The site on this YhcN/YlaJ family sporulation lipoprotein from Bacillaceae poses a problem of mixed chemistry. Its helices, strands and loops place aromatic and aliphatic side chains among many charges of both signs, so an antibody Fv has to cover greasy surface while giving nearby charged groups a partner or access to water.

Target sequence: MIKRTNPEPMDIINGMDEKDEKGLISKVKETVANEDTIYDVIVVKNDKKIIVAYKVKHLQRFHMKKIEKTVTEHLEEKFPKNDFIVSSDYKIFLESVRLNELLKEKDVPEKKARKKFKEIEELQKELI

Starting Fv: VH: QVQLVQSGAELKKPGSSVKVSCKASGYTFTLHSMNWVKQAPGQGLEWIGRIAPFNGRTHYNQDFKDKATLTVDKSTNTAYMELSSLRSEDTAVYYCARGLPIGLEDWGQGTLVTVSS VL: DIQMTQSPSTLSASVGDRVTITCKASENIHEDVSWYQQKPGKAPKLLIYGADSLQTGVPSRFSGSGSGTDFTLTISSLQPDDFATYYCGQDYDEIFTFGQGTKVEVK

A model of the two together, with the target as the first chain:
Amino acid sequence: MIKRTNPEPMDIINGMDEKDEKGLISKVKETVANEDTIYDVIVVKNDKKIIVAYKVKHLQRFHMKKIEKTVTEHLEEKFPKNDFIVSSDYKIFLESVRLNELLKEKDVPEKKARKKFKEIEELQKELI
Amino acid sequence: QVQLVQSGAELKKPGSSVKVSCKASGYTFTLHSMNWVKQAPGQGLEWIGRIAPFNGRTHYNQDFKDKATLTVDKSTNTAYMELSSLRSEDTAVYYCARGLPIGLEDWGQGTLVTVSS
Amino acid sequence: DIQMTQSPSTLSASVGDRVTITCKASENIHEDVSWYQQKPGKAPKLLIYGADSLQTGVPSRFSGSGSGTDFTLTISSLQPDDFATYYCGQDYDEIFTFGQGTKVEVK
Repeated sequence: MIKRTNPEPMDIINGMDEKDEKGLISKVKETVANEDTIYDVIVVKNDKKIIVAYKVKHLQRFHMKKIEKTVTEHLEEKFPKNDFIVSSDYKIFLESVRLNELLKEKDVPEKKARKKFKEIEELQKELI
Repeated sequence: QVQLVQSGAELKKPGSSVKVSCKASGYTFTLHSMNWVKQAPGQGLEWIGRIAPFNGRTHYNQDFKDKATLTVDKSTNTAYMELSSLRSEDTAVYYCARGLPIGLEDWGQGTLVTVSS
Repeated sequence: DIQMTQSPSTLSASVGDRVTITCKASENIHEDVSWYQQKPGKAPKLLIYGADSLQTGVPSRFSGSGSGTDFTLTISSLQPDDFATYYCGQDYDEIFTFGQGTKVEVK
């Protein structure tokens, strides 16, 4: 018998959130950060979708598309149950950091966080 | 609650070395860079370098690559900065700071290192 | 390395004044600027990240603006607690750099 209870719990999380109980976000962040060409990473998850944005080392910026392809393939191989939105674009990086900071606030509305996540996803589509 | 607690003040002679510690709590130590910053008396802030604790990878300000060595001990959540061949211009307060993607959010209380003959 | 040049080096102001501090990057860093406040004997405190995003717990009289190479920290109405030294910092290349600082002091 299914009980009708509370509203669905918030399932948007970030890589800096202690609510990452299974360590999925931590493992994604470590996988990307271990790439020699990358020096900074932000990871945010909404359900099965994961935004992975990063900064590429100055001398490697001629290879950003190759790095993006390599990172995407590695993540999809290691985490096949998730959909990755992978970006080296600084605007995606900054907006992902802003979403991460929003998620640290005590009374963040779930709809606001999901709206922000979707906006970042749409911004990435515009850049392709 | 994030805390960075640094080791106490050091008085050193020229030519010696010093190892400053920074013990972290309140977050997952391996997921954030640890940065070190120098402030000489009456001077501004000068970034020394950072270390990624999960793999030990470092980036140094060129001015400090032959002066400072950054290490971590993941079992104790502690970052270390060793300064070698100390000279009087190494007299400063040294801060550790936890790195976020766009800035240095959490800072230790600072460690005064005084180099005096 | 990317250099950050702050102006002015020292600024004399009174309580209630609007204070503006500028920081110029030697190359395009997009919005990868953070602003810090430091009081004597204390560690720096992050105020602003991403050029214009206010850190949690920072009073709304602080604001940041800018993109590319030119960035501004503004205090809309200076309070007694705001007399301090302010630094900009960039992390757009793998080498973090600070500006030289701006001391805001009592007029």

Numbering runs sequentially along each chain and follows no antibody scheme. Every structure and every verdict on binding here is a computer prediction, with nothing measured. Each variant is built on and compared with the template, meaning the best design so far.

The first variant carries light-chain H30I, and the modelled interface deteriorates sharply. His30, in CDR-L1, rests against target Tyr90. Isoleucine could in principle cover that ring too, but the complex can no longer be placed reliably. The imidazole's flat shape or polarity may matter in this setting.

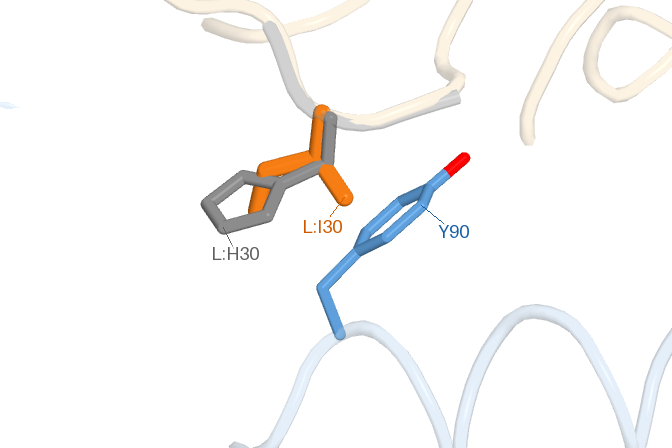
Light-chain H30I overlaid on the template's pose beside target Tyr90, with the old side chain gray, the new one orange and target residues blue. Throughout, dashed lines are the polar contacts of just the one model drawn; some don't hold up in repeat predictions, and the text doesn't count them.

Heavy-chain L31R with light-chain S53R gives a large predicted loss. Leu31, in CDR-H1, lies against target Ser26 and Lys29, while Ser53, in CDR-L2, hydrogen-bonds to target Arg98. No dependable binding geometry emerges. Each edit brings a positive charge toward a basic target residue, so repulsion at either place is plausible.

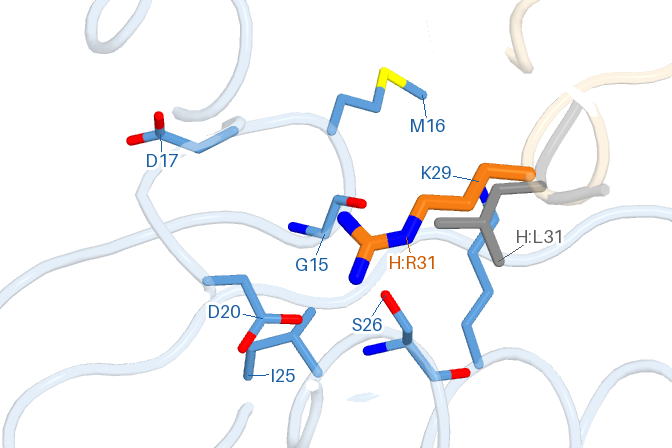
Heavy-chain L31R overlaid on the template's pose, with target residues including Asp17, Ser26 and Lys29.

Heavy-chain F54Y with light-chain H30D is strongly disfavored by the calculation. Phe54, in CDR-H2, touches target Ala33, and His30 touches target Tyr90. Both edits add polarity at these contacts, which may carry a desolvation cost, but the variant's placement is too uncertain to apportion blame.

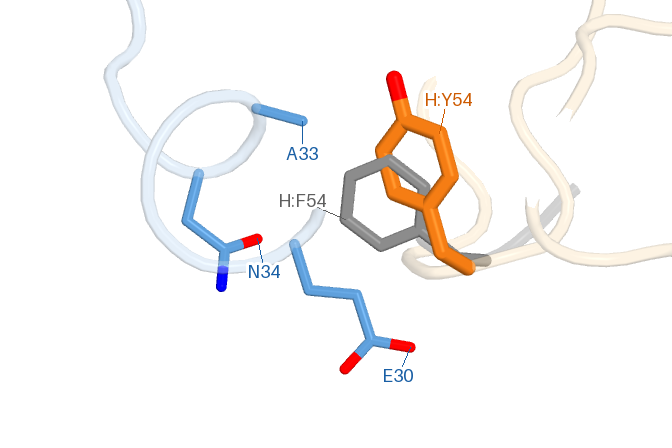
Heavy-chain F54Y with target Glu30, Ala33 and Asn34.

Light-chain D93V brings a predicted gain. Asp93, in CDR-L3, only grazes target Tyr39 and Arg61, whereas valine leans on target His58 and hydrogen-bonds to Tyr39 through its backbone. Light-chain Tyr92 gains a hydrogen bond to Arg61, although heavy-chain Ile102 leaves target Leu94 and light-chain Asp32 loses its backbone bond to target Tyr90. Removing a little-used charge from an acidic loop probably helps it settle against the target. This variant becomes the template.

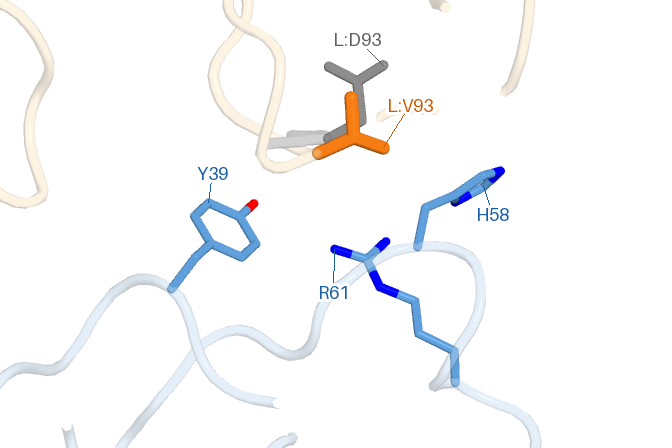
Light-chain D93V with target Tyr39, His58 and Arg61.

With heavy-chain H32P and F54E, the modelled interface is essentially unchanged in quality. Position 32 has no persistent target contact as either residue. Glu54 gives up the ring's contacts with target Glu30, Ala33 and Asn34, the pose shifts, and heavy-chain Leu31 and Ile102 also shed contacts. Heavy-chain Glu105 moves away from target Glu101, which may compensate. The aromatic ring appears dispensable in this pairing, but neither edit is kept.

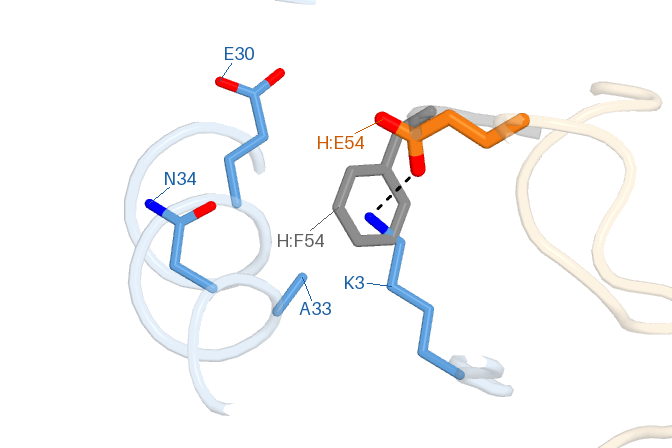
Heavy-chain F54E with target Lys3, Glu30, Ala33 and Asn34.

Light-chain Y49D and V93N together are predicted to destabilize the complex severely, leaving its arrangement unresolved. Framework Tyr49 covers target Val97 and Glu101, so aspartate would remove a broad contact surface and put acid near acid. Asparagine also changes the side chain that meets target His58, and the two effects cannot be separated.

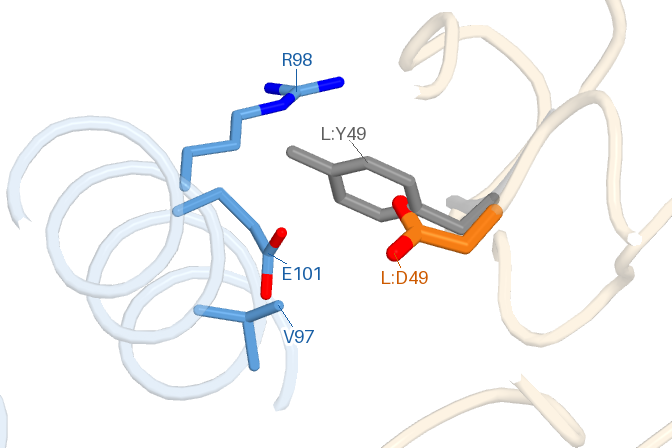
Light-chain Y49D overlaid on the template's pose, with target Val97, Arg98 and Glu101.

Light-chain Y49N with Y92M is computed to be unfavorable. Asn49 makes no lasting target contact. Met92 keeps the backbone bond to target Tyr39 but abandons Arg61 for Tyr90. Light-chain Glu31 reaches target Leu94, while the links from heavy-chain Glu105 to target Lys104 and light-chain Ser53 to target Arg98 disappear. The tyrosines probably supply surface and hydrogen bonding that their replacements cannot match.

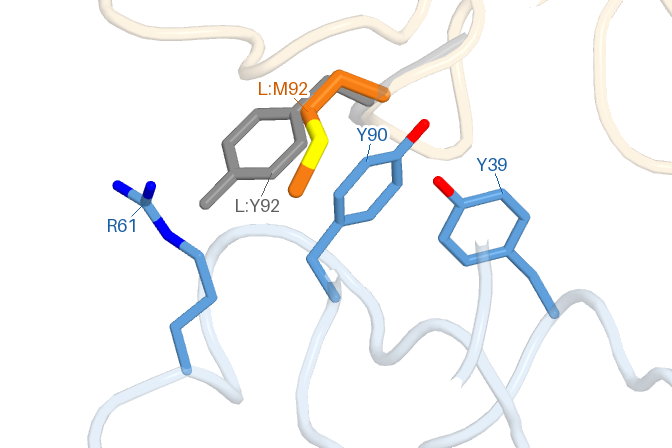
Light-chain Y92M with target Tyr39, Arg61 and Tyr90.

A large predicted loss follows heavy-chain F54D with light-chain E31F, and no trustworthy docked arrangement remains. Phe54 sits on the target helix bearing Glu30, and Glu31 only brushes target Tyr90 and Leu94. Since glutamate was tolerated at 54 in another pairing, negative charge alone is a poor explanation. The shorter aspartate or the new ring at 31 could be responsible.

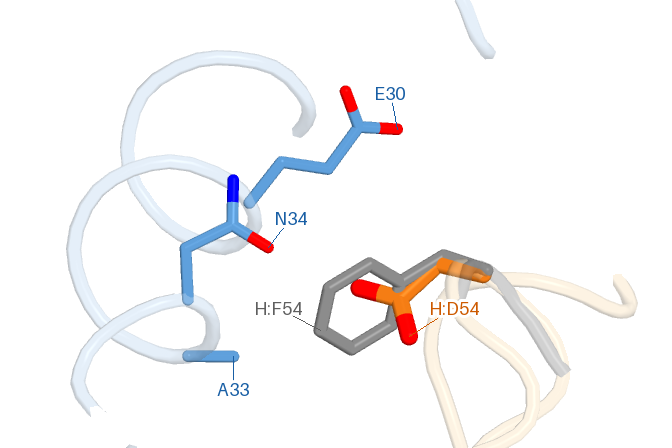
Heavy-chain F54D overlaid on the template's pose, with target Glu30, Ala33 and Asn34.

The calculation heavily disfavors light-chain E31L with E94F. Glu31 is peripheral, but Glu94, in CDR-L3, lies along target Tyr39 and Lys57 and hydrogen-bonds to the backbone of His58. Phenylalanine cannot make that side-chain bond, a possible reason why the variant finds no well-defined position, though Leu31 may contribute.

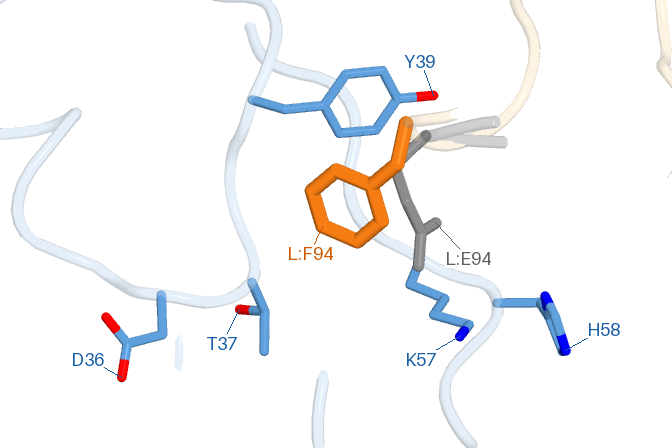
Light-chain E94F with target residues including Tyr39, Lys57 and His58.

Under light-chain Q55H and E94V, the modelled interface deteriorates greatly. Position 55, in CDR-L2, stays at the fringe of target Glu101. Val94 still touches target Tyr39 but loses both Lys57 and the bond to the His58 backbone. The contacts point toward position 94, although this pair does not isolate it.

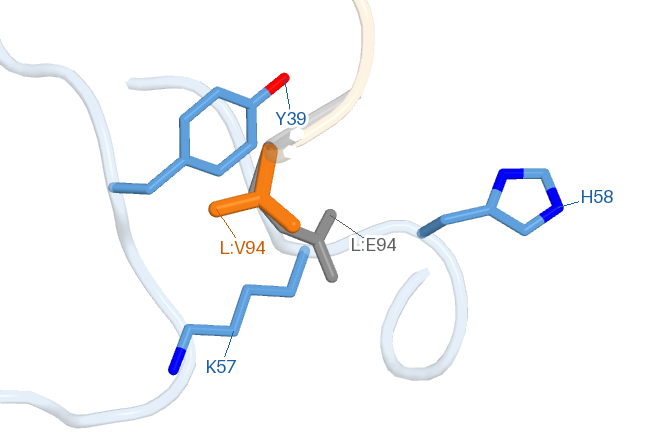
Light-chain E94V with target Tyr39, Lys57 and His58.

Heavy-chain I102V with light-chain D91G is predicted to stabilize the complex. In a shifted pose, Val102 of CDR-H3 keeps contact with target Glu101 and releases Val97. Asp91 had paired with target Lys55 while sitting close to target Asp40. Glycine sacrifices that salt bridge but removes the like-charge encounter and preserves the backbone bonds to Tyr39 and Lys55. Relief of repulsion may outweigh the lost ion pair, though the credit belongs to the edits jointly. Both enter the template.

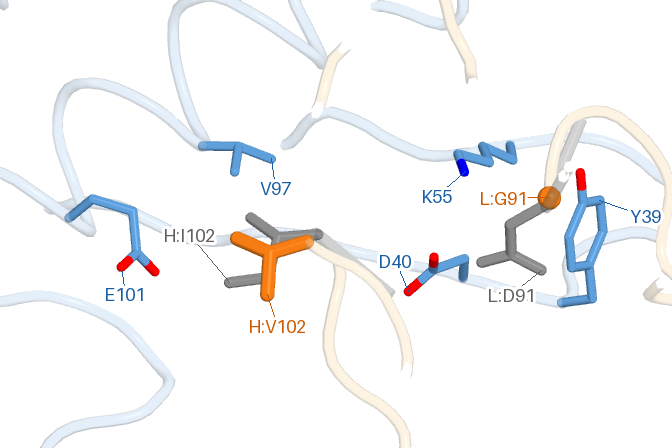
Light-chain D91G and heavy-chain I102V with target Tyr39, Asp40, Lys55, Val97 and Glu101.

Light-chain E94V alone produces a large predicted loss. Valine touches target Tyr39 and Lys57, yet cannot accept the hydrogen bond from the His58 backbone. Neighbouring backbone bonds also vanish, from light-chain Gly91 and Val93 to Tyr39 and from Tyr92 to target Arg61. This suggests that the glutamate holds the whole loop in register, a job that nonpolar contact does not replace.

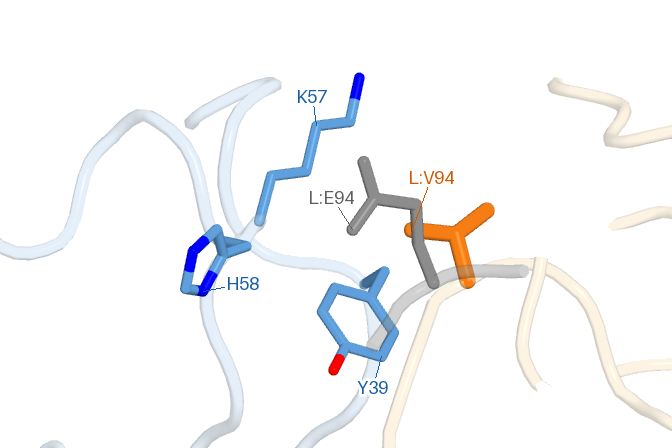
Light-chain E94V with target Tyr39, Lys57 and His58.

Heavy-chain L31F with light-chain G50L is computed to be highly unfavorable. Phe31 meets target Gly15, giving up leucine's contact with Ser26 and backbone bond to Lys29. Leu50, in CDR-L2, reaches target Val97 and Arg98, which glycine scarcely engaged, but light-chain Tyr49 loses Val97. The backbone bond from light-chain Gly91 to target Tyr39 goes as one from Glu94 appears. The added bulk seems to displace established contacts.

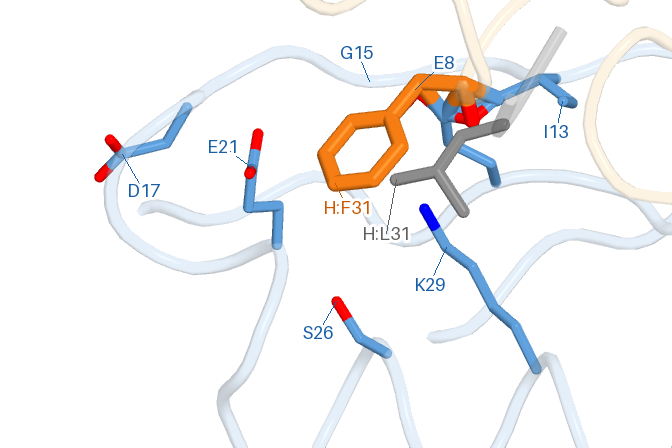
Heavy-chain L31F with target residues including Gly15, Ser26 and Lys29.

Heavy-chain R50I and R98W are predicted to destabilize the complex substantially. Arg50 only skims target Tyr39, and its replacement meets target Arg4; neither residue at 98 holds a steady contact. The pose moves, giving heavy-chain Leu100 and Pro101 new contacts but separating heavy-chain Arg57 from target Asp36, His59 from target Lys57 and Val102 from target Glu101. The arginines may support the loops or the charge balance indirectly.

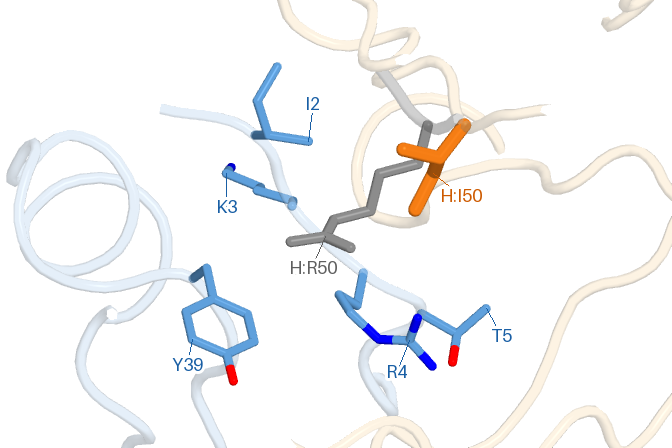
Heavy-chain R50I with target residues including Arg4 and Tyr39.

With light-chain H30I and V93H, the modelled interface improves. Ile30 maintains the contact with target Tyr90. His93 retains valine's backbone bond to target Tyr39 and contact with His58, and adds a hydrogen bond to His58. The pose shifts, and light-chain Tyr49 extends onto target Leu94. The new hydrogen bond is an attractive explanation, but it is not isolated. H30I fared very badly alone in the starting design, so its effect seems to depend on the remodelled CDR-L3 or be offset by His93. Both edits are carried forward.

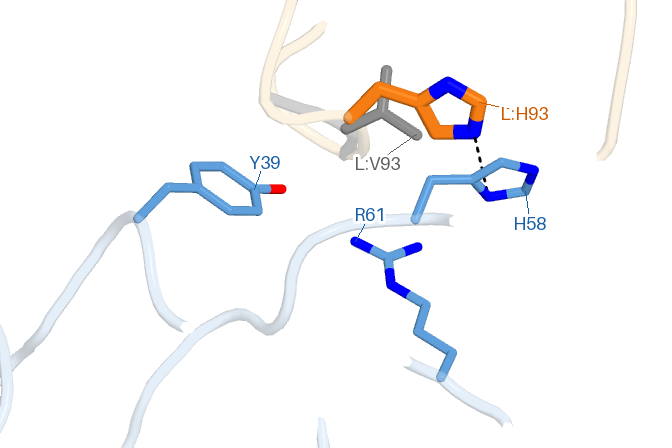
Light-chain V93H with target Tyr39, His58 and Arg61.

Heavy-chain Y27R is strongly disfavored by the calculation, with no reliable placement on the target. Tyr27, in CDR-H1, has only glancing contact with target Glu18, so the contacts do not explain the result. Arginine might seem suited to that acid, but the tyrosine may be needed to shape its own loop.

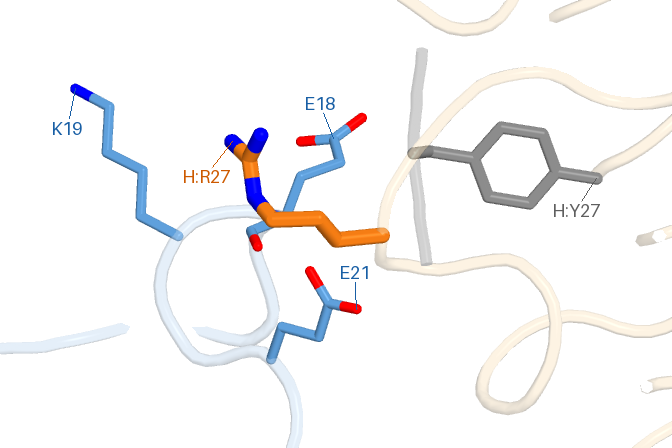
Heavy-chain Y27R overlaid on the template's pose, with target Glu18, Lys19 and Glu21.

Heavy-chain Y27F gives a predicted loss. The faint contact with target Glu18 fades, and the distant backbone bond from light-chain His93 to target Tyr39 disappears. Phenylalanine does less harm than arginine, suggesting that both ring and hydroxyl contribute, by a route the contacts leave unclear.

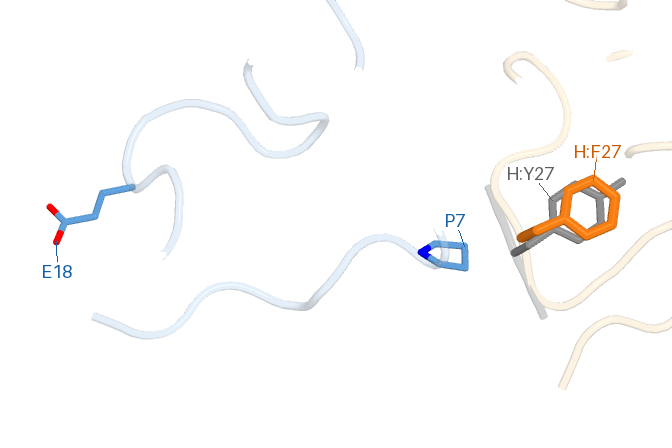
Heavy-chain Y27F with target Pro7 and Glu18.

The best design overall is the template carrying heavy-chain I102V and light-chain H30I, D91G and D93H, the last reached through valine. Its interface is modelled with confidence and represents a large predicted gain over the start.

Final Fv: VH: QVQLVQSGAELKKPGSSVKVSCKASGYTFTLHSMNWVKQAPGQGLEWIGRIAPFNGRTHYNQDFKDKATLTVDKSTNTAYMELSSLRSEDTAVYYCARGLPVGLEDWGQGTLVTVSS VL: DIQMTQSPSTLSASVGDRVTITCKASENIIEDVSWYQQKPGKAPKLLIYGADSLQTGVPSRFSGSGSGTDFTLTISSLQPDDFATYYCGQGYHEIFTFGQGTKVEVK

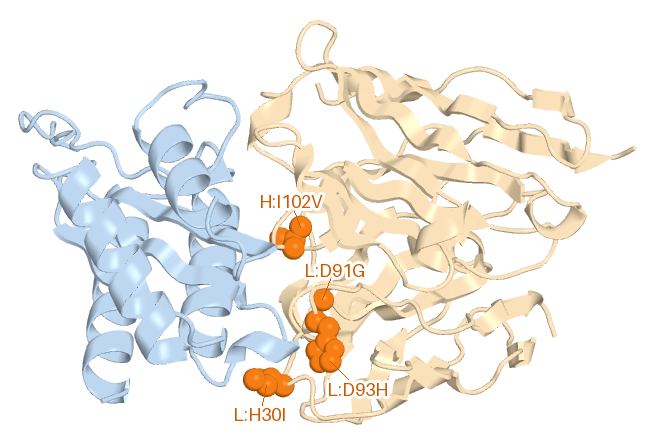
The whole final complex, with the target pale blue, the binder pale orange and side chains that differ from the start as orange spheres.

The predictions favor a binder whose CDR-L3 backbone lies against target Tyr39, Lys55 and Arg61. On the light chain, that means glycine at 91 near target Asp40, tyrosine at 92 against Arg61, histidine at 93 to touch and hydrogen-bond with His58, and, most clearly, glutamate at 94 for the His58 backbone. Light-chain Tyr49 supplies a broad ring over target Leu94, Val97, Arg98 and Glu101, and Ile30 covers Tyr90 in this context. Light-chain Glu31, Asp32 and Asp52 answer target Lys91, Lys55 and Arg98, respectively.

On the heavy chain, the favored design keeps Leu31 by target Ser26 and Lys29, Pro101 against Met16, Phe93 and Val97, and compact Val102 by Glu101. Heavy-chain Arg57 and Arg98 pair with target Asp36 and Glu18, and Tyr27 is best retained despite its scant contact. The calculations argue against nonpolar residues at light-chain 94 and, less directly because the edits came in pairs, against acids at light-chain 91, small polar residues at light-chain 49, extra bulk at heavy-chain 31 or light-chain 50, and new positive charges facing target Lys29 or Arg98.